Client: The target is a DUF86 domain-containing protein from Alphaproteobacteria.

Target sequence: MPPEKDERAALVDMLEFVHEIRSFVQGRSRQDLDTDRALLRALERMLELVGECARRVSEGTRRAYPSIPWRAMIGMRNIIAHEYGRVDLDLVWRTAQREMPPVAEALELVVASLTPPQ

Starting minibinder: SREAVYRERGWLLYYMLELLEQAERALEEGDPVAADLFALAEDFGADFEEYEEEYREELEDYNPPEDEARIERRVEELFEELGEALAAQ

Predicted complex (target, then binder):
Amino acid sequence: MPPEKDERAALVDMLEFVHEIRSFVQGRSRQDLDTDRALLRALERMLELVGECARRVSEGTRRAYPSIPWRAMIGMRNIIAHEYGRVDLDLVWRTAQREMPPVAEALELVVASLTPPQ
Amino acid sequence: SREAVYRERGWLLYYMLELLEQAERALEEGDPVAADLFALAEDFGADFEEYEEEYREELEDYNPPEDEARIERRVEELFEELGEALAAQ
Repeated sequence: MPPEKDERAALVDMLEFVHEIRSFVQGRSRQDLDTDRALLRALERMLELVGECARRVSEGTRRAYPSIPWRAMIGMRNIIAHEYGRVDLDLVWRTAQREMPPVAEALELVVASLTPPQ
Repeated sequence: SREAVYRERGWLLYYMLELLEQAERALEEGDPVAADLFALAEDFGADFEEYEEEYREELEDYNPPEDEARIERRVEELFEELGEALAAQ
């Protein structure tokens, strides 16, 4: 059964946000988060949006693509959304820099499988 | 893949540890956010239990690295200690 229209949009948006995260960290270091508030807020917002998109993907689709860490990405969104103080900068950096590249690769395959060839 | 399952398991444990350590620090400082952080860690804990049941076959032979096993024991300790401390308030 093909994914619903809302779910397809969520997957496409999710991939775009992951690509933006990778772009923002390109050529940067963990230490940049200590001084560049705009970078920090951009990463936090993008990570939150990735998790929001992941929440909108059906369980059936999530089970079909188990190489994507659905629970962990939703979890990161929950951490950011319930922030009453500062989010741990090491957590933000590790997620953005280390974890997002394999997610992008997996999502590219998923989105390609949803796009009609003609 | 089994590799992706092992990686996400470690990632979930790492998030729980970070939340619980933040809750511990908040509790020591008298910051009421401690209860909110602990509740979020409990939500992660429930998700982690569902994750382990879902991938039980993949995880049956998994022998986590020493660092991951240590994190898991620390998470269990913090859930117990902070649960008791917050209930006493």

Consultant: All the structures and binding outcomes here are computed predictions, not measurements.

Client: Is the design changing binder tryptophan 11 to asparagine predicted to bind worse than the starting baseline?

Consultant: Yes, far worse. Trp11, on the binder's first helix, rests against the target's Pro69, Ala72, Thr95, Glu99 and Met100. With asparagine, no reliable bound arrangement emerges. A small polar side chain probably cannot cover this broad, largely nonpolar patch.

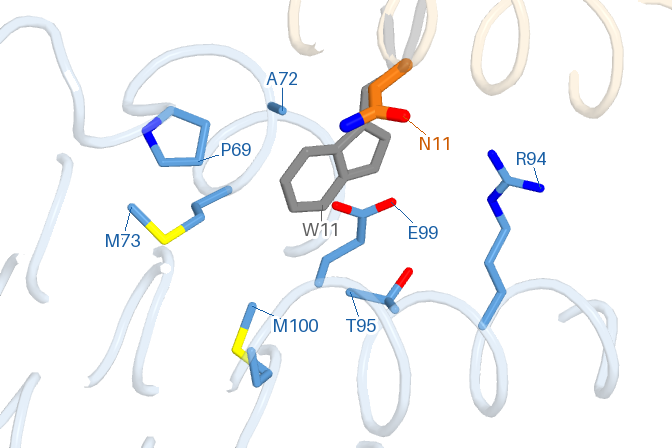
Tryptophan 11 to asparagine, overlaid on the earlier pose, with the old side chain gray, the new one orange and target residues, including Pro69, Ala72 and Met100, blue. Here and below, any dashes link polar atoms that lie close in one sampled model; the text counts only contacts that most of the models share.

Client: Arginine 7 to lysine: good idea or bad idea for binding?

Consultant: Bad idea; predicted binding drops. Binder Arg7 only grazes target Glu99, yet with lysine the binder cannot be placed with confidence. The charge is preserved, and so slight a contact doesn't explain the loss.

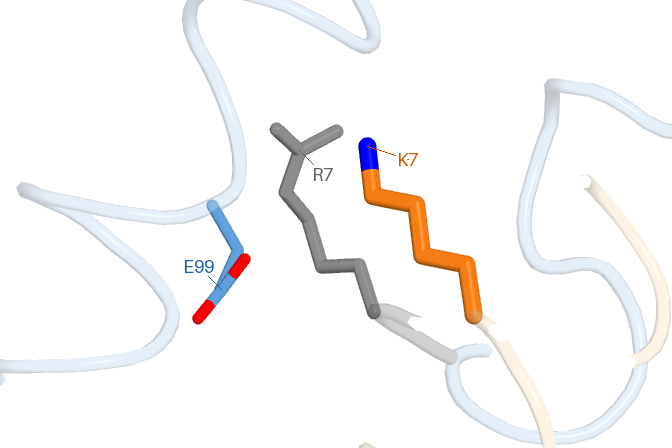
Arginine 7 to lysine, with target Glu99.

Client: With glutamate 18 to serine, is the design expected to bind less well?

Consultant: No, far better. Binder Glu18, on the first helix, puts a negative charge beside target Asp88, whereas serine hydrogen-bonds to that aspartate. Trading repulsion for a bond likely drives the gain. Elsewhere, binder Trp11 reaches target Val103 and binder Asp47 pairs with target Arg71, while the binder's Val33 and Tyr55 lose contacts. This design becomes the baseline.

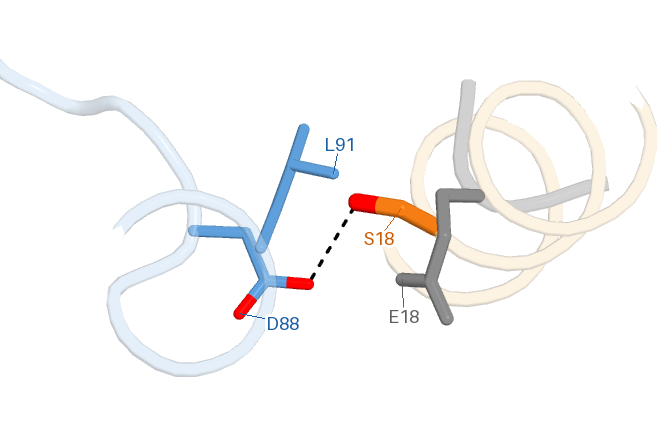
Glutamate 18 to serine, with target Asp88 and Leu91.

Client: Would aspartate 67 to glutamate help or hurt the interaction?

Consultant: Neither, really, in the prediction. Asp67, on the binder's third helix, has no lasting contact with the target. The longer glutamate forms salt bridges with target Arg94 and Arg98, but these bring no evident benefit, perhaps because water competes for the charges. The baseline keeps aspartate.

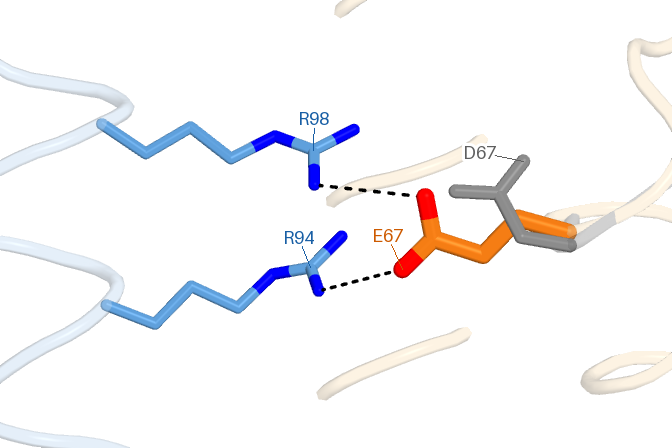
Aspartate 67 to glutamate, with target Arg94 and Arg98.

Client: Should aspartate 47 to alanine count as a gain-of-binding substitution?

Consultant: No, it is predicted to lose binding. Asp47, on the binder's second helix, forms a salt bridge with target Arg71, which alanine hardly reaches. Losing the charge pair is a tempting explanation, though one substitution cannot establish it.

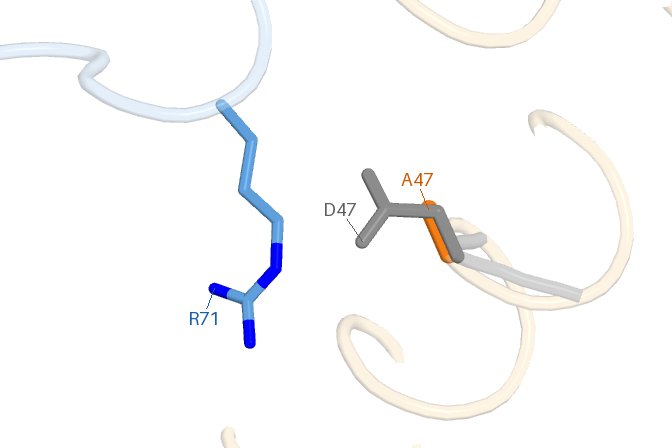
Aspartate 47 to alanine, with target Arg71.

Client: Is aspartate 47 to glycine worse than the baseline for predicted binding?

Consultant: No, it is about equivalent. Glycine also gives up the salt bridge and merely brushes target Arg71, so that bridge appears dispensable. The contacts don't explain why glycine fares better than alanine. The baseline retains Asp47.

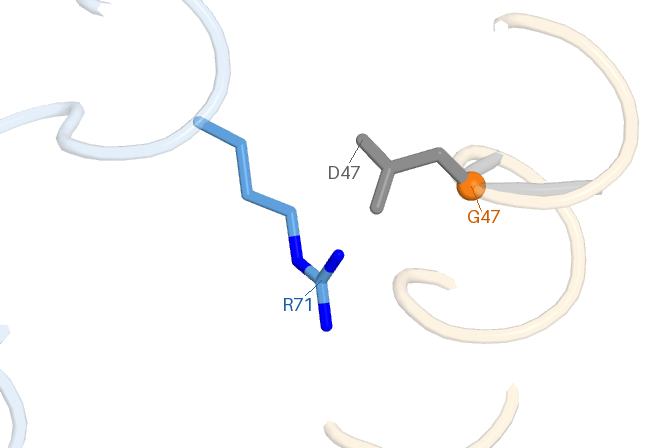
Aspartate 47 to glycine, with target Arg71.

Client: Is tryptophan 11 to phenylalanine a good idea or a bad one?

Consultant: A bad one; computed binding drops sharply. Phenylalanine still meets the target's Pro69, Ala72 and Glu99, but misses Thr95, Met100 and Val103. Elsewhere, a hydrogen bond from binder Tyr15 and the Asp47 bridge disappear, while binder Asp31 pairs with target Arg86. Together with the asparagine result, this suggests the patch needs the breadth of tryptophan's double ring.

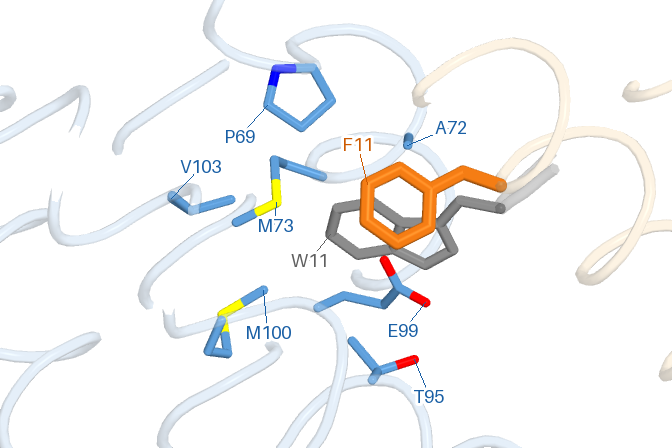
Tryptophan 11 to phenylalanine, with target residues including Pro69, Ala72, Thr95, Met100 and Val103.

Client: Does tyrosine 15 to tryptophan make the modelled design bind less well?

Consultant: Yes, much less well. Tyr15, on the binder's first helix, lies against the target's Ala72, Gly75, Met76, Ile79 and Leu91, and hydrogen-bonds to the backbone of Ala72 and Met76. Tryptophan keeps only the packing with Met76, Ile79 and Leu91. Binder Ser18 also loses its bond to target Asp88, among other shifts, suggesting that the bulkier ring unsettles its neighbors.

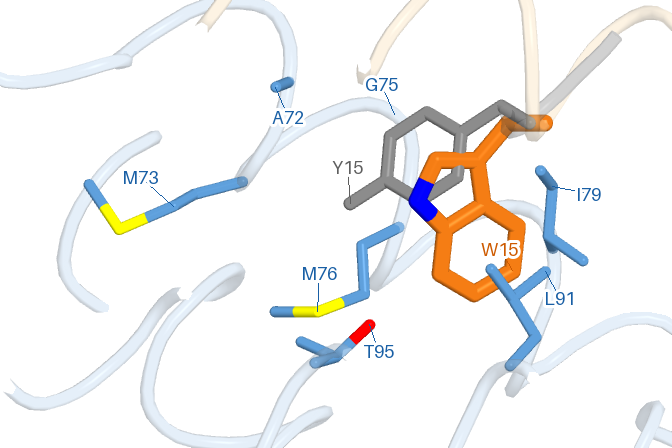
Tyrosine 15 to tryptophan, with target residues including Ala72, Gly75, Met76, Ile79 and Leu91.

Client: Would leucine 40 to glutamine help or hurt?

Consultant: It is predicted to hurt. Leu40, on the binder's second helix, leans on target His82, while glutamine finds no stable partner. Binder Phe44 also loses touch with target Gly75. New salt bridges from binder Glu29 and Asp31 to target Arg86 apparently cannot make up for the lost contacts.

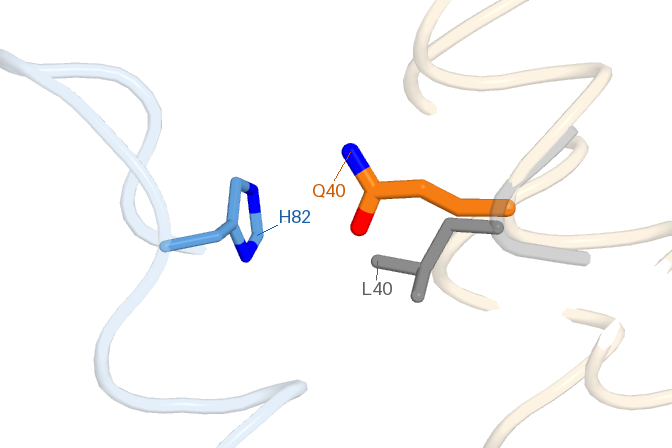
Leucine 40 to glutamine, with target His82.

Client: Does glutamate 8 to leucine qualify as a gain in binding?

Consultant: No, the prediction is a large loss. Glu8, on the binder's first helix, sits against target Pro69 and Ala72 and hydrogen-bonds to the backbone of target Arg71 and Ala72. With leucine, the complex has no dependable pose. Its hydrocarbon side chain cannot accept hydrogen bonds, so an anchor is probably lost.

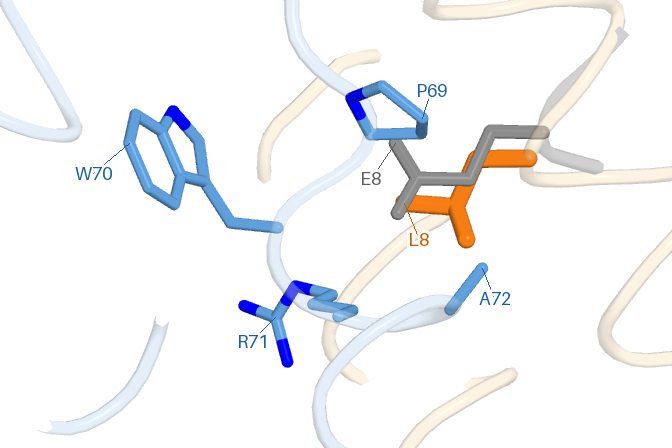
Glutamate 8 to leucine, overlaid on the earlier pose, with target Pro69, Trp70, Arg71 and Ala72.

Client: Is the isoleucine 71 to leucine design expected to be a worse binder?

Consultant: No, it is roughly equivalent. This binder position lies on the third helix, and neither side chain keeps contact with the target, which fits a neutral result. The baseline stays as it is.

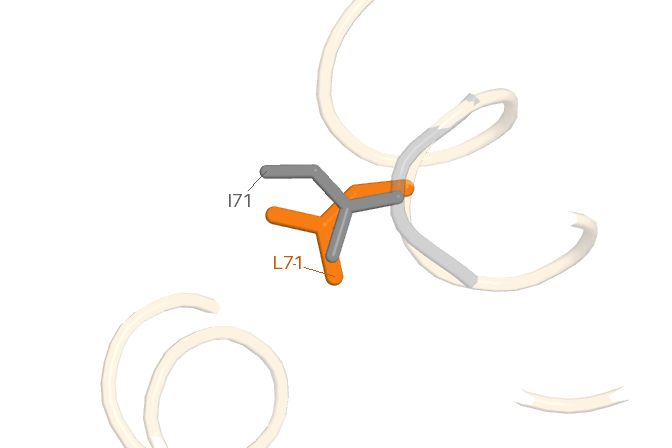
Isoleucine 71 to leucine, with no target residue near enough to draw.

Client: How about serine 18 to phenylalanine, good idea or bad?

Consultant: Bad; predicted affinity falls steeply. The ring presses against the target's Ile79, Asp88 and Leu91, but cannot replace serine's hydrogen bond to Asp88. Binder Tyr15 also loses both backbone bonds and bonds to target Thr95 instead. A bulky nonpolar group likely suits the charged aspartate poorly and displaces the nearby tyrosine.

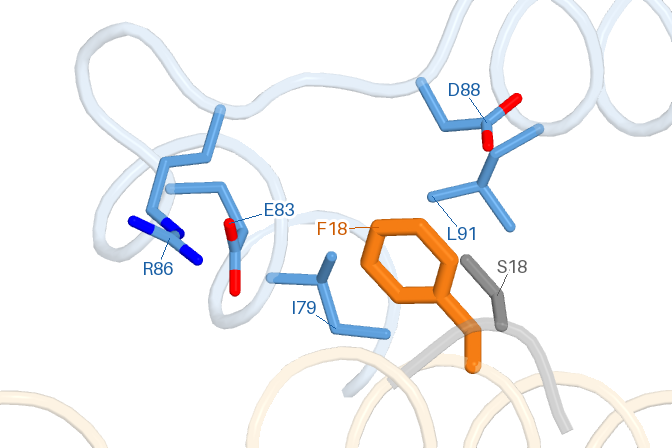
Serine 18 to phenylalanine, with target residues including Ile79, Asp88 and Leu91.

Client: Is serine 18 to lysine predicted to bind less well than the baseline?

Consultant: No, about as well. Lysine replaces the hydrogen bond with salt bridges to target Asp88 and Asp90, and lies along target Leu91. Binder Arg25 also pairs with Asp88. This acidic spot seems to accept either a small hydrogen-bond donor or a positive charge. Serine stays in the baseline.

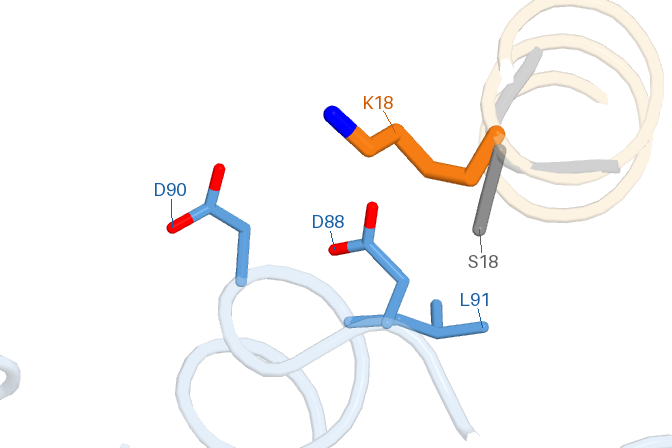
Serine 18 to lysine, with target Asp88, Asp90 and Leu91.

Client: Would tyrosine 15 to arginine help the interaction or hurt it?

Consultant: Hurt, according to the prediction. Arginine keeps the backbone bond to target Ala72, still touches Ala72 and Ile79, and adds a salt bridge to target Glu99. However, it lets go of the target's Gly75, Met76 and Leu91. A charged group is probably a poor match for this mostly nonpolar surface.

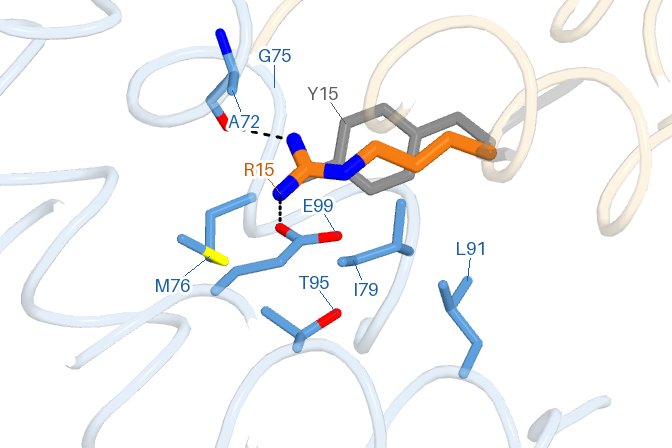
Tyrosine 15 to arginine, with target residues including Ala72, Met76, Ile79, Leu91 and Glu99.

Client: Should leucine 19 to tyrosine be considered a gain-of-binding substitution?

Consultant: No, it loses modelled binding. Leu19, on the binder's first helix, nestles against target Ile79. Tyrosine exchanges that for a hydrogen bond to the backbone of target Asn78, and the binder's Ala4, Leu40 and Phe44 each lose a contact. The longer side chain may disrupt the fit around Ile79.

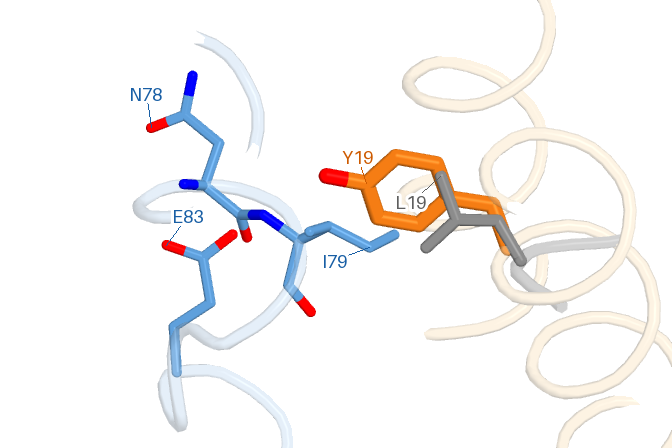
Leucine 19 to tyrosine, with target Asn78, Ile79 and Glu83.

Client: Is glutamate 8 to aspartate worse for computed binding?

Consultant: Yes, far worse. The charge is unchanged, yet no trustworthy bound pose is found. Aspartate is one carbon shorter and presumably cannot reach the backbone of target Arg71 and Ala72 as glutamate does. Given the leucine result, both length and polarity seem to matter.

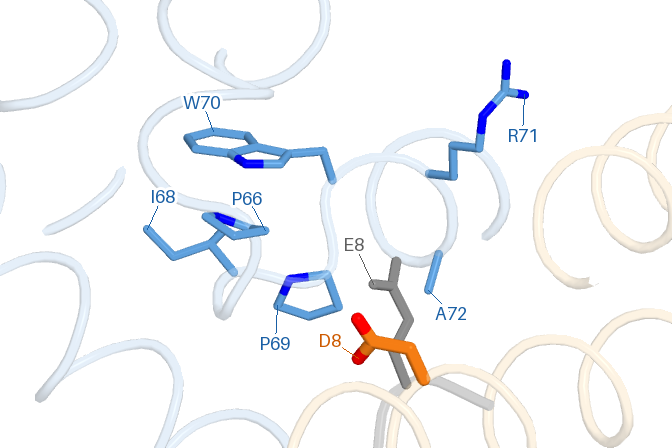
Glutamate 8 to aspartate, with target residues including Pro69, Trp70, Arg71 and Ala72.

Client: Tyrosine 15 to valine: good or bad for binding?

Consultant: Neither, really. Predicted binding holds steady. Valine touches only target Ile79 and makes neither backbone bond, while binder Trp11 picks up target Met73 and Met76 and leaves Val103. Tyrosine's hydrogen bonds thus look dispensable, perhaps because tryptophan's new packing compensates. The baseline is unchanged.

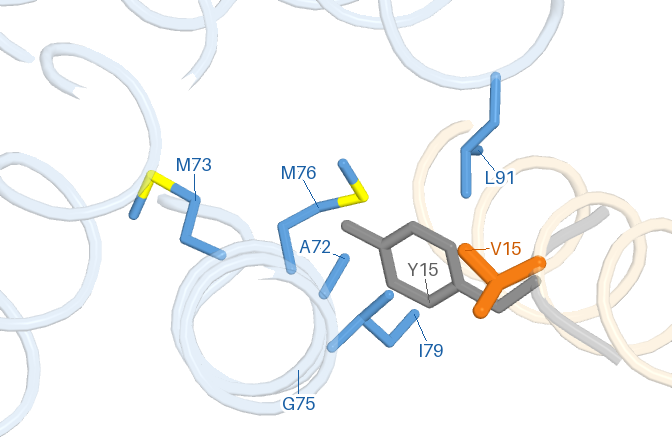
Tyrosine 15 to valine, with target residues including Met73, Met76 and Ile79.

Client: With tyrosine 15 to leucine, is the design expected to bind less well?

Consultant: No, better. Leucine lacks the backbone bonds but covers the same target residues as tyrosine: Ala72, Gly75, Met76, Ile79 and Leu91. It plausibly fills the site without burying a polar group. Binder Trp11 also trades target Val103 for Met73, and binder Asp67 pairs with target Arg98. This design becomes the baseline.

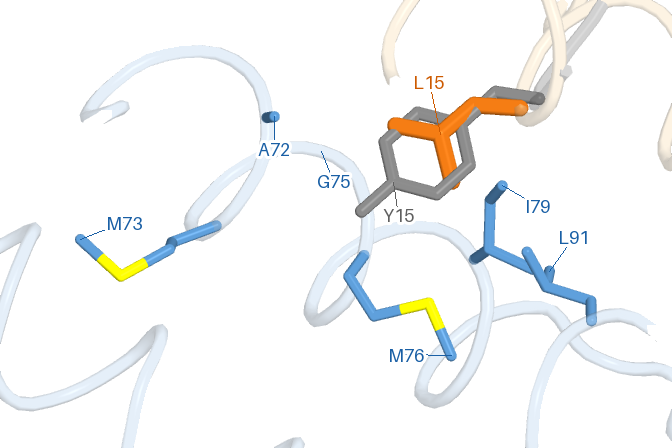
Tyrosine 15 to leucine, with target Ala72, Met73, Gly75, Met76, Ile79 and Leu91.

Client: Which design ranks best overall?

Consultant: The one combining glutamate 18 to serine with tyrosine 15 to leucine. It is predicted to bind far better than the start, with a confidently modelled interface.

Its sequence is: SREAVYRERGWLLYLMLSLLEQAERALEEGDPVAADLFALAEDFGADFEEYEEEYREELEDYNPPEDEARIERRVEELFEELGEALAAQ

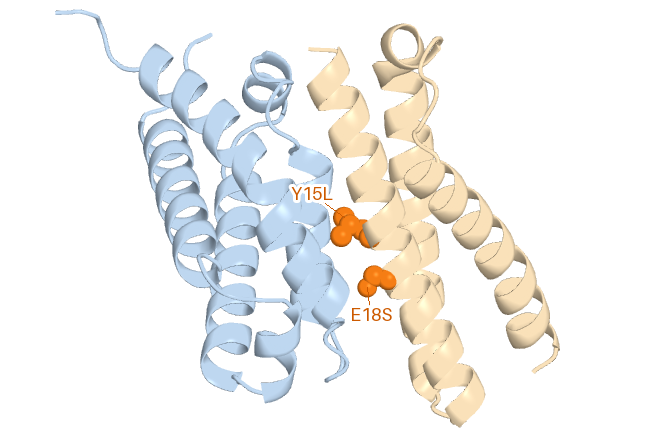
The whole final complex, with the target pale blue, the binder pale orange and the changed side chains, Leu15 and Ser18, as orange spheres.

Client: What does this target want from a binder?

Consultant: The predictions favor an interface carried by the binder's first helix. They favor glutamate at 8 to reach the target backbone at Arg71 and Ala72, and tryptophan at 11 to span the target patch around Pro69 and Met100. Position 15 does best with leucine, while valine matches tyrosine. Position 18 suits serine or lysine opposite target Asp88. Leucines at 19 and 40 supply packing against target Ile79 and His82, and arginine is preferred to lysine at 7 for unclear reasons.

They disfavor shrinking position 8 or 11, a nonpolar residue at 8, tryptophan or arginine at 15, an acid or aromatic ring at 18, tyrosine at 19, glutamine at 40 and alanine at 47. Extra salt bridges alone bring no reliable predicted gain, so well-fitted nonpolar packing and freedom from charge repulsion appear to matter more.